How does a small protein grip the edge of a β-sheet? An exposed strand offers backbone amides and carbonyls that water already satisfies, while the neighbouring sheet face mixes greasy side chains with charged ones. A binder has to make up for whatever water it displaces. That is the problem posed by our target, protein DltD from Bacillaceae, to an 88-residue minibinder.

The target sequence, which may be one domain of the protein: MNFHILSEEKETQNIHYYCIATESHRYDFAIIFSGNFLGKAMVVSIQSERMVLICRDDIKHPEHWVQKLGIMTEDVPVLEQFFHGILGQQIFTDQY

The starting binder: MITKEMIIKELNLEGKPKYAEAMFKDGDNRVVLIQLERLDDGNVLATMMANKFKSDGTYESTKLNVYIFSDEPEIIAEAILELIEMTQ

Here is the predicted structure of the unmutated complex.
Amino acid sequence: MNFHILSEEKETQNIHYYCIATESHRYDFAIIFSGNFLGKAMVVSIQSERMVLICRDDIKHPEHWVQKLGIMTEDVPVLEQFFHGILGQQIFTDQY
Amino acid sequence: MITKEMIIKELNLEGKPKYAEAMFKDGDNRVVLIQLERLDDGNVLATMMANKFKSDGTYESTKLNVYIFSDEPEIIAEAILELIEMTQ
Repeated sequence: MNFHILSEEKETQNIHYYCIATESHRYDFAIIFSGNFLGKAMVVSIQSERMVLICRDDIKHPEHWVQKLGIMTEDVPVLEQFFHGILGQQIFTDQY
Repeated sequence: MITKEMIIKELNLEGKPKYAEAMFKDGDNRVVLIQLERLDDGNVLATMMANKFKSDGTYESTKLNVYIFSDEPEIIAEAILELIEMTQ
């Protein structure tokens, strides 16, 4: 072995499922919030298994998430609003 | 299946970057995120987050912080692969 483990942390979290319908498409995401993601949420496209780590700052940069999540260009403004809603401080208090 | 060749390629280990990050899908239900920092002593500090999606709607995560005693791509990749296997 050429390594030494300095620390190990384990956690279990609920998966949050969302279905978003636009005028032209349907998007199904699994979203996981965890401190282990270095301050980001993991967003998984359920049908394609494509995924991305995003935070609020990434929303302003669609090139970070649009292609990875298979989002059509015409739907970007709707998905930006969606991500703002769930990645803001208010979303973490609305998980009930 | 994650291989050493995939690890070397996705983290650009041959290029020896100061910082590297990659995400690997491991089977149907597991995703592994690796972040590396090359240190001035020629060794590597790695953060690995191994994440499992469970059929009951929960998610398990294991975070490892690891010190790797090598700057050689093959040895770094072997260490990472062993860590991935240990967290299955």

Every structure and outcome here is computed, and none is measured at the bench.

In the starting model, binder strand 4 pairs with the target from N2 to I15. Binder strands 1 to 3 reach over target F37, V44, E49, M51 and L53, and binder helix 2 covers the target's N-terminus. Each candidate carries edits to the running best binder.

Does K25R compromise binding relative to the starting design? No, it is predicted to match it. On binder strand 1, lysine forms a salt bridge with target E49, whereas arginine hydrogen-bonds to that residue's backbone. One polar contact seems to stand in for the other, and K25 stays.

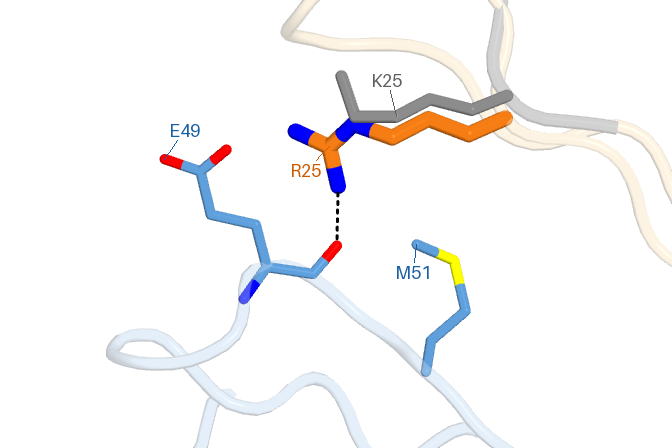
K25R beside target E49 and M51, with the old side chain in gray, the new one in orange and target residues in blue. These views use one predicted model apiece and draw its polar contacts as dashes; a bond that most other predictions lack is treated as absent in the text.

How, does G57L change binding? It leaves predicted binding as is. This strand 4 position bonds to target I15 backbone to backbone, which leucine does just as glycine does. New contacts from binder M23 to target V52 and binder D56 to target Y17 bring no evident benefit, so G57 remains.

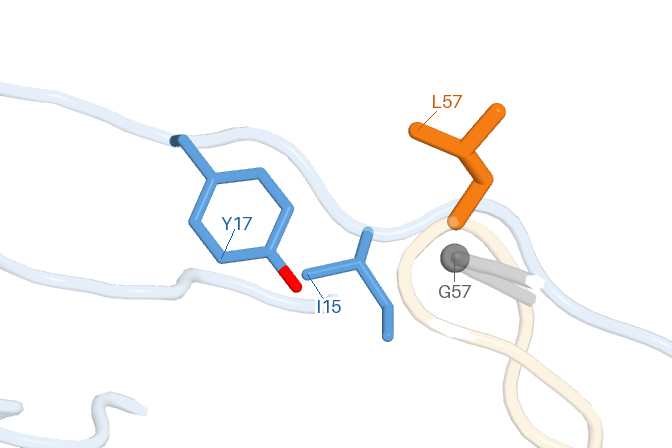
G57L with target I15 and Y17.

I'm tempted to drop L33F from the panel. Would that mean missing a better binder? No, it is expected to bind about the same. Either side chain reaches from strand 2 to target L53, so leucine apparently supplies enough hydrophobic surface already, and we keep it.

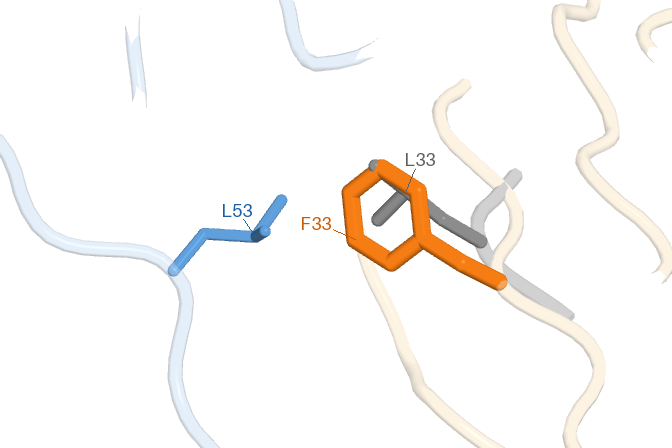
L33F next to target L53.

Does G57R weaken binding relative to the running best? No, the two are level in the prediction. The backbone bond to target I15 persists, and binder D56 again gains a bond to target Y17. With glycine, leucine and arginine faring alike, this position seems to work through its main chain. Glycine stays.

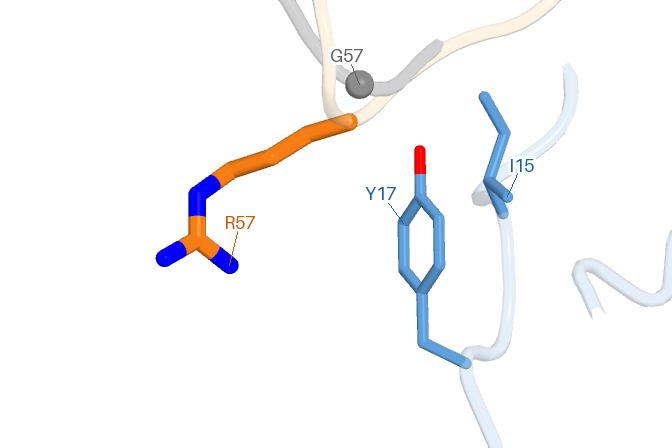
G57R with target I15 and Y17.

What does Y59V do to binding? It boosts predicted binding and gives us a new running best. On strand 4, tyrosine lies against target I15, I32 and F37. Valine lies against target Q13 and I32 and preserves the backbone bond to Q13. Valine is β-branched and well suited to strands, so it may steady the pairing while fitting more easily against the target's sheet.

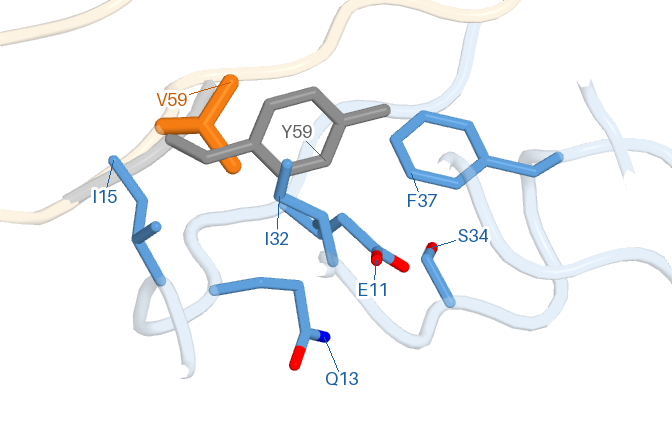
Y59V among target E11, Q13, I15, I32, S34 and F37.

Would we miss a better binder by dropping Q35D? No, computed binding is about the same. Glutamine on strand 2 only grazes target L38, and the shorter aspartate makes no lasting contact, although binder L33 now meets target M42. There seems to be little at stake here, and Q35 stays.

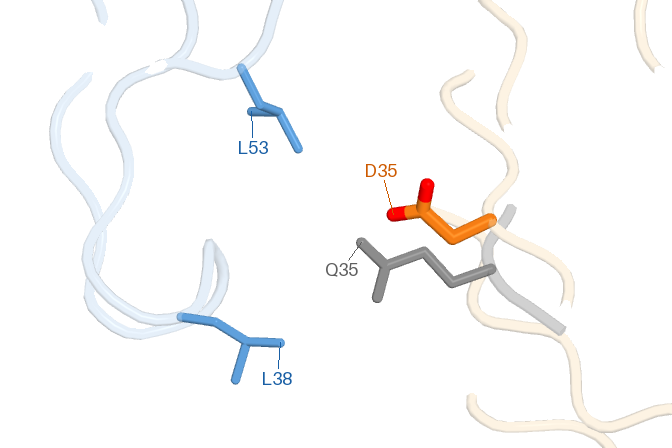
Q35D near target L38 and L53.

Do V31M and V32Y together compromise binding? No, they are a predicted improvement, and both strand 2 edits join the running best. Valine at 31 reaches only target M51, while the longer, flexible methionine spreads across target V44, E49 and M51. Position 32 goes from no settled contact to brushing target M51. Elsewhere, binder E21 gains a salt bridge with target K68, binder M49 reaches target L53, and binder M23 trades target V52 for R50. Wider coverage by methionine is a plausible cause, but neither edit is tested alone.

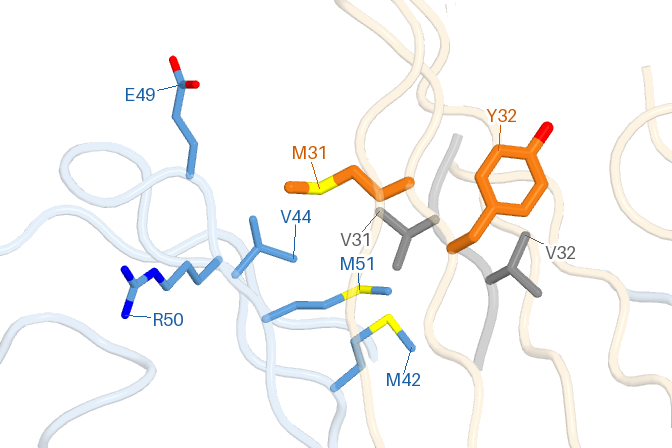
V31M and V32Y with target M42, V44, E49, R50 and M51.

How does the pair V66H and A79L change binding? It erodes predicted binding severely, and both are left behind. In the running best, V66 on strand 4 rests on target F3 and I5, and A79 on helix 2 also meets F3. The candidate cannot be placed reliably on the target, so we have no new contacts to read. A polar ring and a bulkier helix residue may disrupt the snug hydrophobic fit around target F3, though either could be responsible.

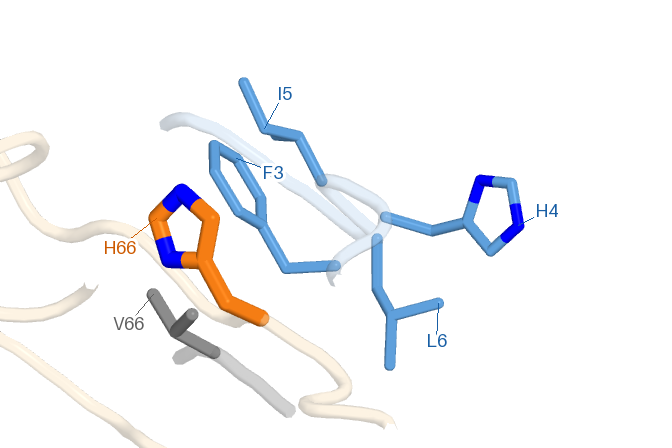
V66H with target F3, H4, I5 and L6.

Suppose I strike the candidate with V59Y and I68L from the panel. Do I lose a better binder? No, drop it, because predicted binding declines. The restored tyrosine keeps valine's contacts and adds hydrogen bonds to target E11 and S34. Further along strand 4, leucine settles on target F3, which isoleucine only skims. However, the salt bridge from binder E21 to target K68 disappears, as do contacts from binder M23 to target R50 and binder M31 to target V44. The result fits the earlier preference for valine, although I68L may share the blame.

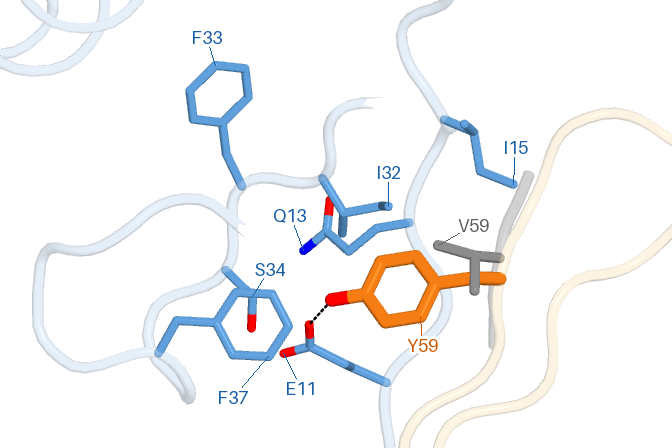
V59Y among target E11, Q13, I15, I32, S34 and F37.

Does E14D compromise binding? No, it matches the running best in the model. Neither acid makes lasting contact with the target from this binder loop, so their difference in length probably goes unfelt. E14 stays.

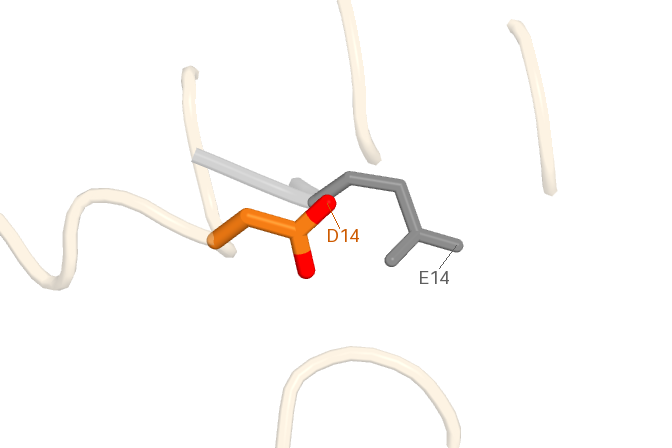
E14D, with no target residue near enough to be drawn.

Can you say briefly how M23T changes binding? It boosts predicted binding greatly and is carried forward. Methionine on strand 1 leans on target R50 and M51. Threonine keeps the R50 contact and hydrogen-bonds to the backbone of M51. Binder L33 and M49 also pick up target M42 and L38 respectively, while binder N51 loses target M42. A likely explanation is that a short hydroxyl-bearing side chain satisfies the target's backbone and lets the neighbouring surfaces settle together.

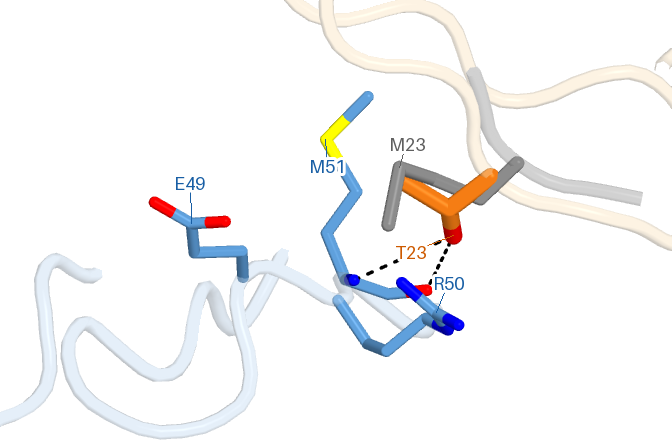
M23T beside target E49, R50 and M51.

Would leaving out S61R cost us a better binder? No, leave it out, since predicted binding falls steeply. Arginine keeps serine's strand 4 backbone bond to target E11, adds a salt bridge to it, and presses against target E11 and I32. Yet binder M31, M49 and F53 lose their respective contacts with target E49, L38 and V44. The long, charged side chain may win its local contacts at the expense of the surrounding packing.

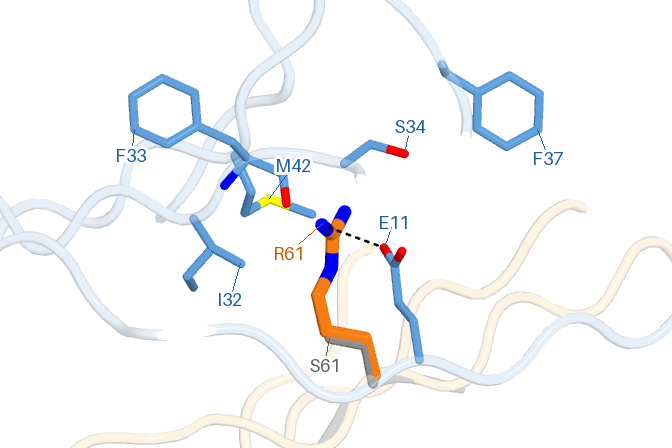
S61R among target E11, I32, F33, S34, F37 and M42.

Does M49F harm binding relative to the running best? No, it is a computed improvement, and we adopt it. From strand 3, methionine touches target L38, M42 and L53. Phenylalanine holds on to the latter two and exchanges L38 for target F37. A rigid aromatic ring probably suits this hydrophobic patch, where it can meet another ring with little flexibility to give up.

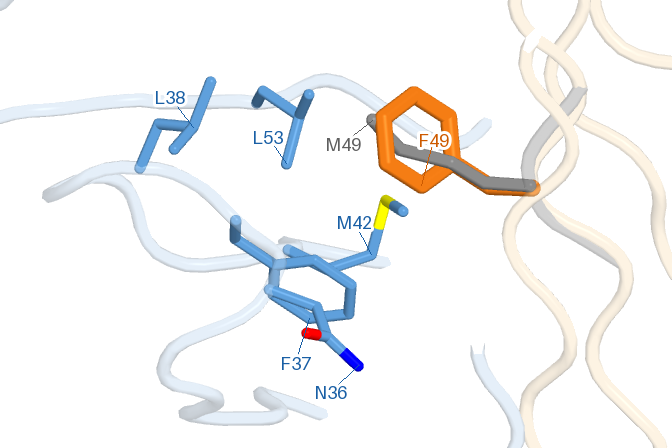
M49F with target N36, F37, L38, M42 and L53.

What happens to binding with M31I and L45P? It is predicted to erode sharply, so neither is kept. Methionine on strand 2 spans target V44, E49, R50 and M51, but isoleucine reaches only M51. On strand 3, proline loses leucine's faint contact with target L6, and it also lacks the amide hydrogen that strands use for pairing. Lost coverage, a disturbed binder sheet or both could account for the fall.

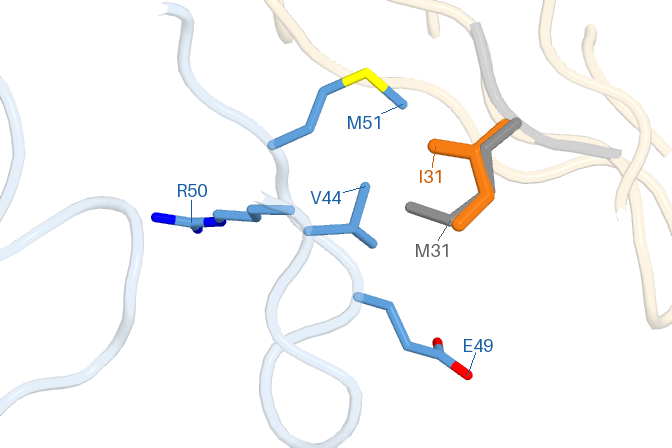
M31I with target V44, E49, R50 and M51.

I'm inclined to set I75V aside. Would I be passing over a better binder? No, modelled binding hardly moves. Both side chains reach target N2 from helix 2, so isoleucine's extra carbon appears to matter little. I75 remains.

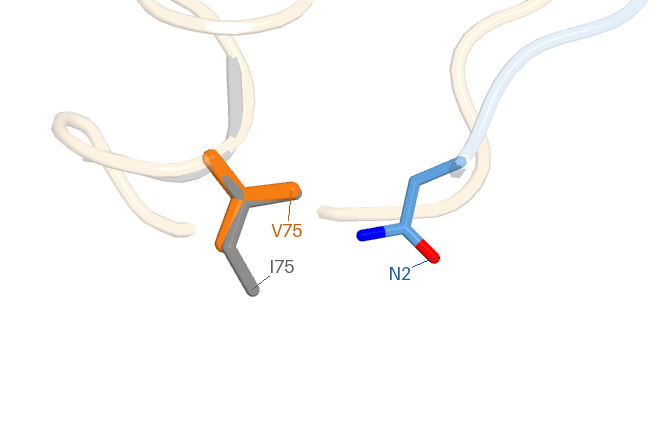
I75V next to target N2.

Does T58I compromise binding? No, it is predicted to hold level. Threonine on strand 4 touches target T12, and isoleucine touches both T12 and N14. The added contact with a polar neighbour brings no clear return, and T58 stays.

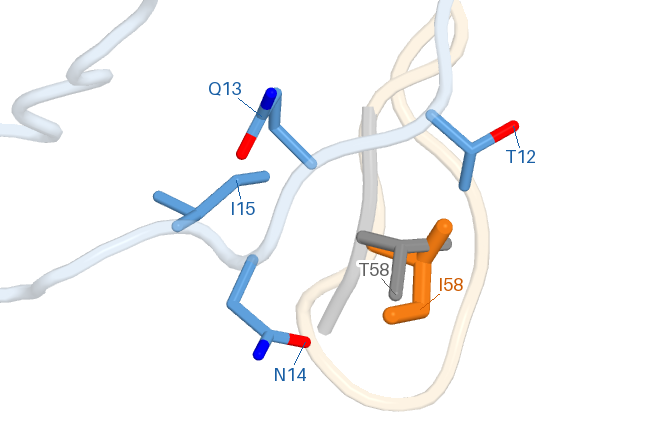
T58I along target T12, Q13, N14 and I15.

How does E60D alter binding? It leaves expected binding where it is. Glutamate on strand 4 just brushes target E11 and T12, while aspartate hydrogen-bonds to T12. That bond may merely replace one to water, and the running best keeps E60.

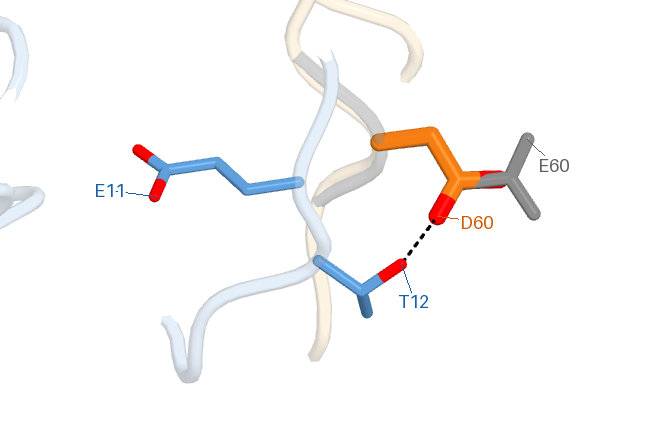
E60D beside target E11 and T12.

If I drop the candidate with E21D and S61I, do I miss a better binder? Yes, keep it. It is predicted to bind better and becomes the running best. Aspartate on strand 1 preserves glutamate's salt bridge with target K68. Isoleucine on strand 4 retains the backbone bond to target E11 and adds side-chain contact with target E11, Q13 and F37. Binder T23 gains packing against target M51, though some contacts lapse, including binder F53 with target V44. A compact hydrophobic residue may fit at 61 where arginine does not, but we cannot separate its share from that of E21D.

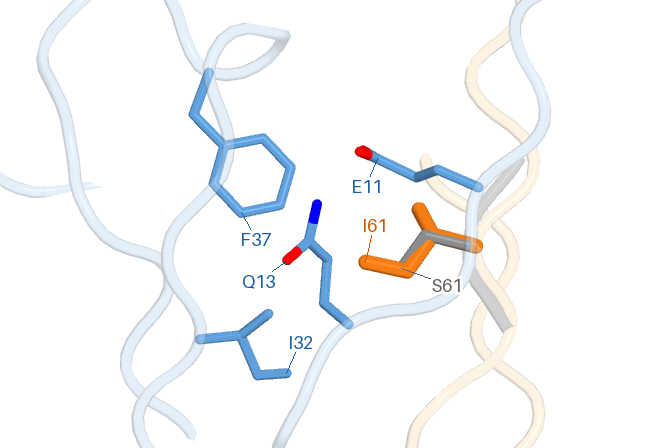
S61I among target E11, Q13, I32 and F37.

Does T23Y compromise binding relative to the running best? Yes, the predicted loss is large, and T23 stays. Tyrosine on strand 1 still lies against target R50 and M51, and it hydrogen-bonds to R50, but the bond to the M51 backbone is gone. Binder L33 also loses target M51. Methionine and tyrosine both lack that backbone bond and both fare far worse than threonine, suggesting that this spot needs a small residue with a well-placed hydroxyl.

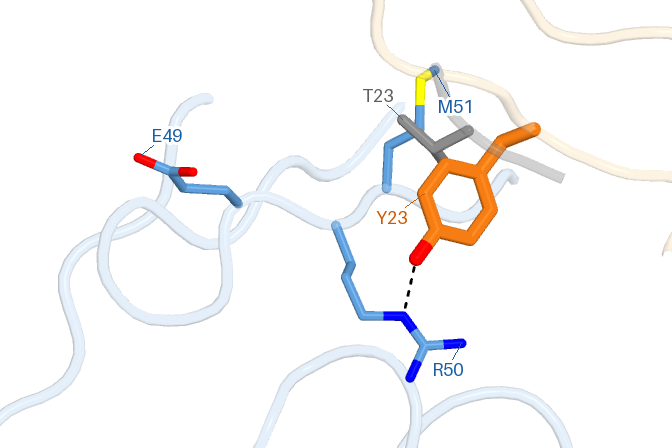
T23Y beside target E49, R50 and M51.

The best design overall carries E21D, M23T, V31M, V32Y, M49F, Y59V and S61I. It is predicted to bind far better than the start, with a confidently modelled interface.

Its sequence: MITKEMIIKELNLEGKPKYADATFKDGDNRMYLIQLERLDDGNVLATMFANKFKSDGTVEITKLNVYIFSDEPEIIAEAILELIEMTQ

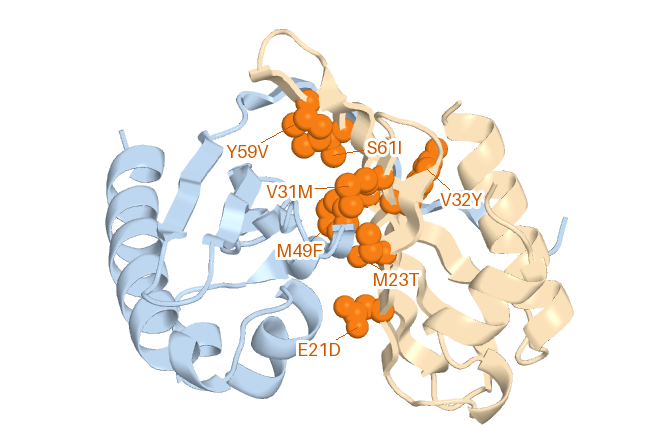
The whole final complex, with the target in pale blue, the binder in pale orange and side chains that differ from the start as orange spheres.

So what does this target want from a binder? The predictions favor a continuous partner for its edge strand, with binder positions 57, 59, 61, 63, 65, 67 and 69 bonding to the backbone from target I15 back to N2. Along that strand they favor compact β-branched side chains, namely valine at 59 and, on the evidence of a paired edit, isoleucine at 61.

Across the sheet face, they favor an aromatic ring at binder 49 against target F37, M42 and L53, and threonine at binder 23 to meet the backbone of target M51. Methionine at binder 31, spanning target V44 to M51, also appears helpful, though it is only changed alongside other edits. The best model retains an acid at binder 21 facing target K68, a base at binder 25 facing target E49, and the small nonpolar binder residues V66 and A79 against target F3.

The predictions argue against bulk at binder 23, tyrosine at 59, arginine at 61, and the pairs V66H with A79L and M31I with L45P. They are indifferent to the edits tried at binder 14, 25, 33, 35, 57, 58, 60 and 75. An added hydrogen bond or salt bridge is no promise of better predicted binding, so weigh each against what happens to the packing around it.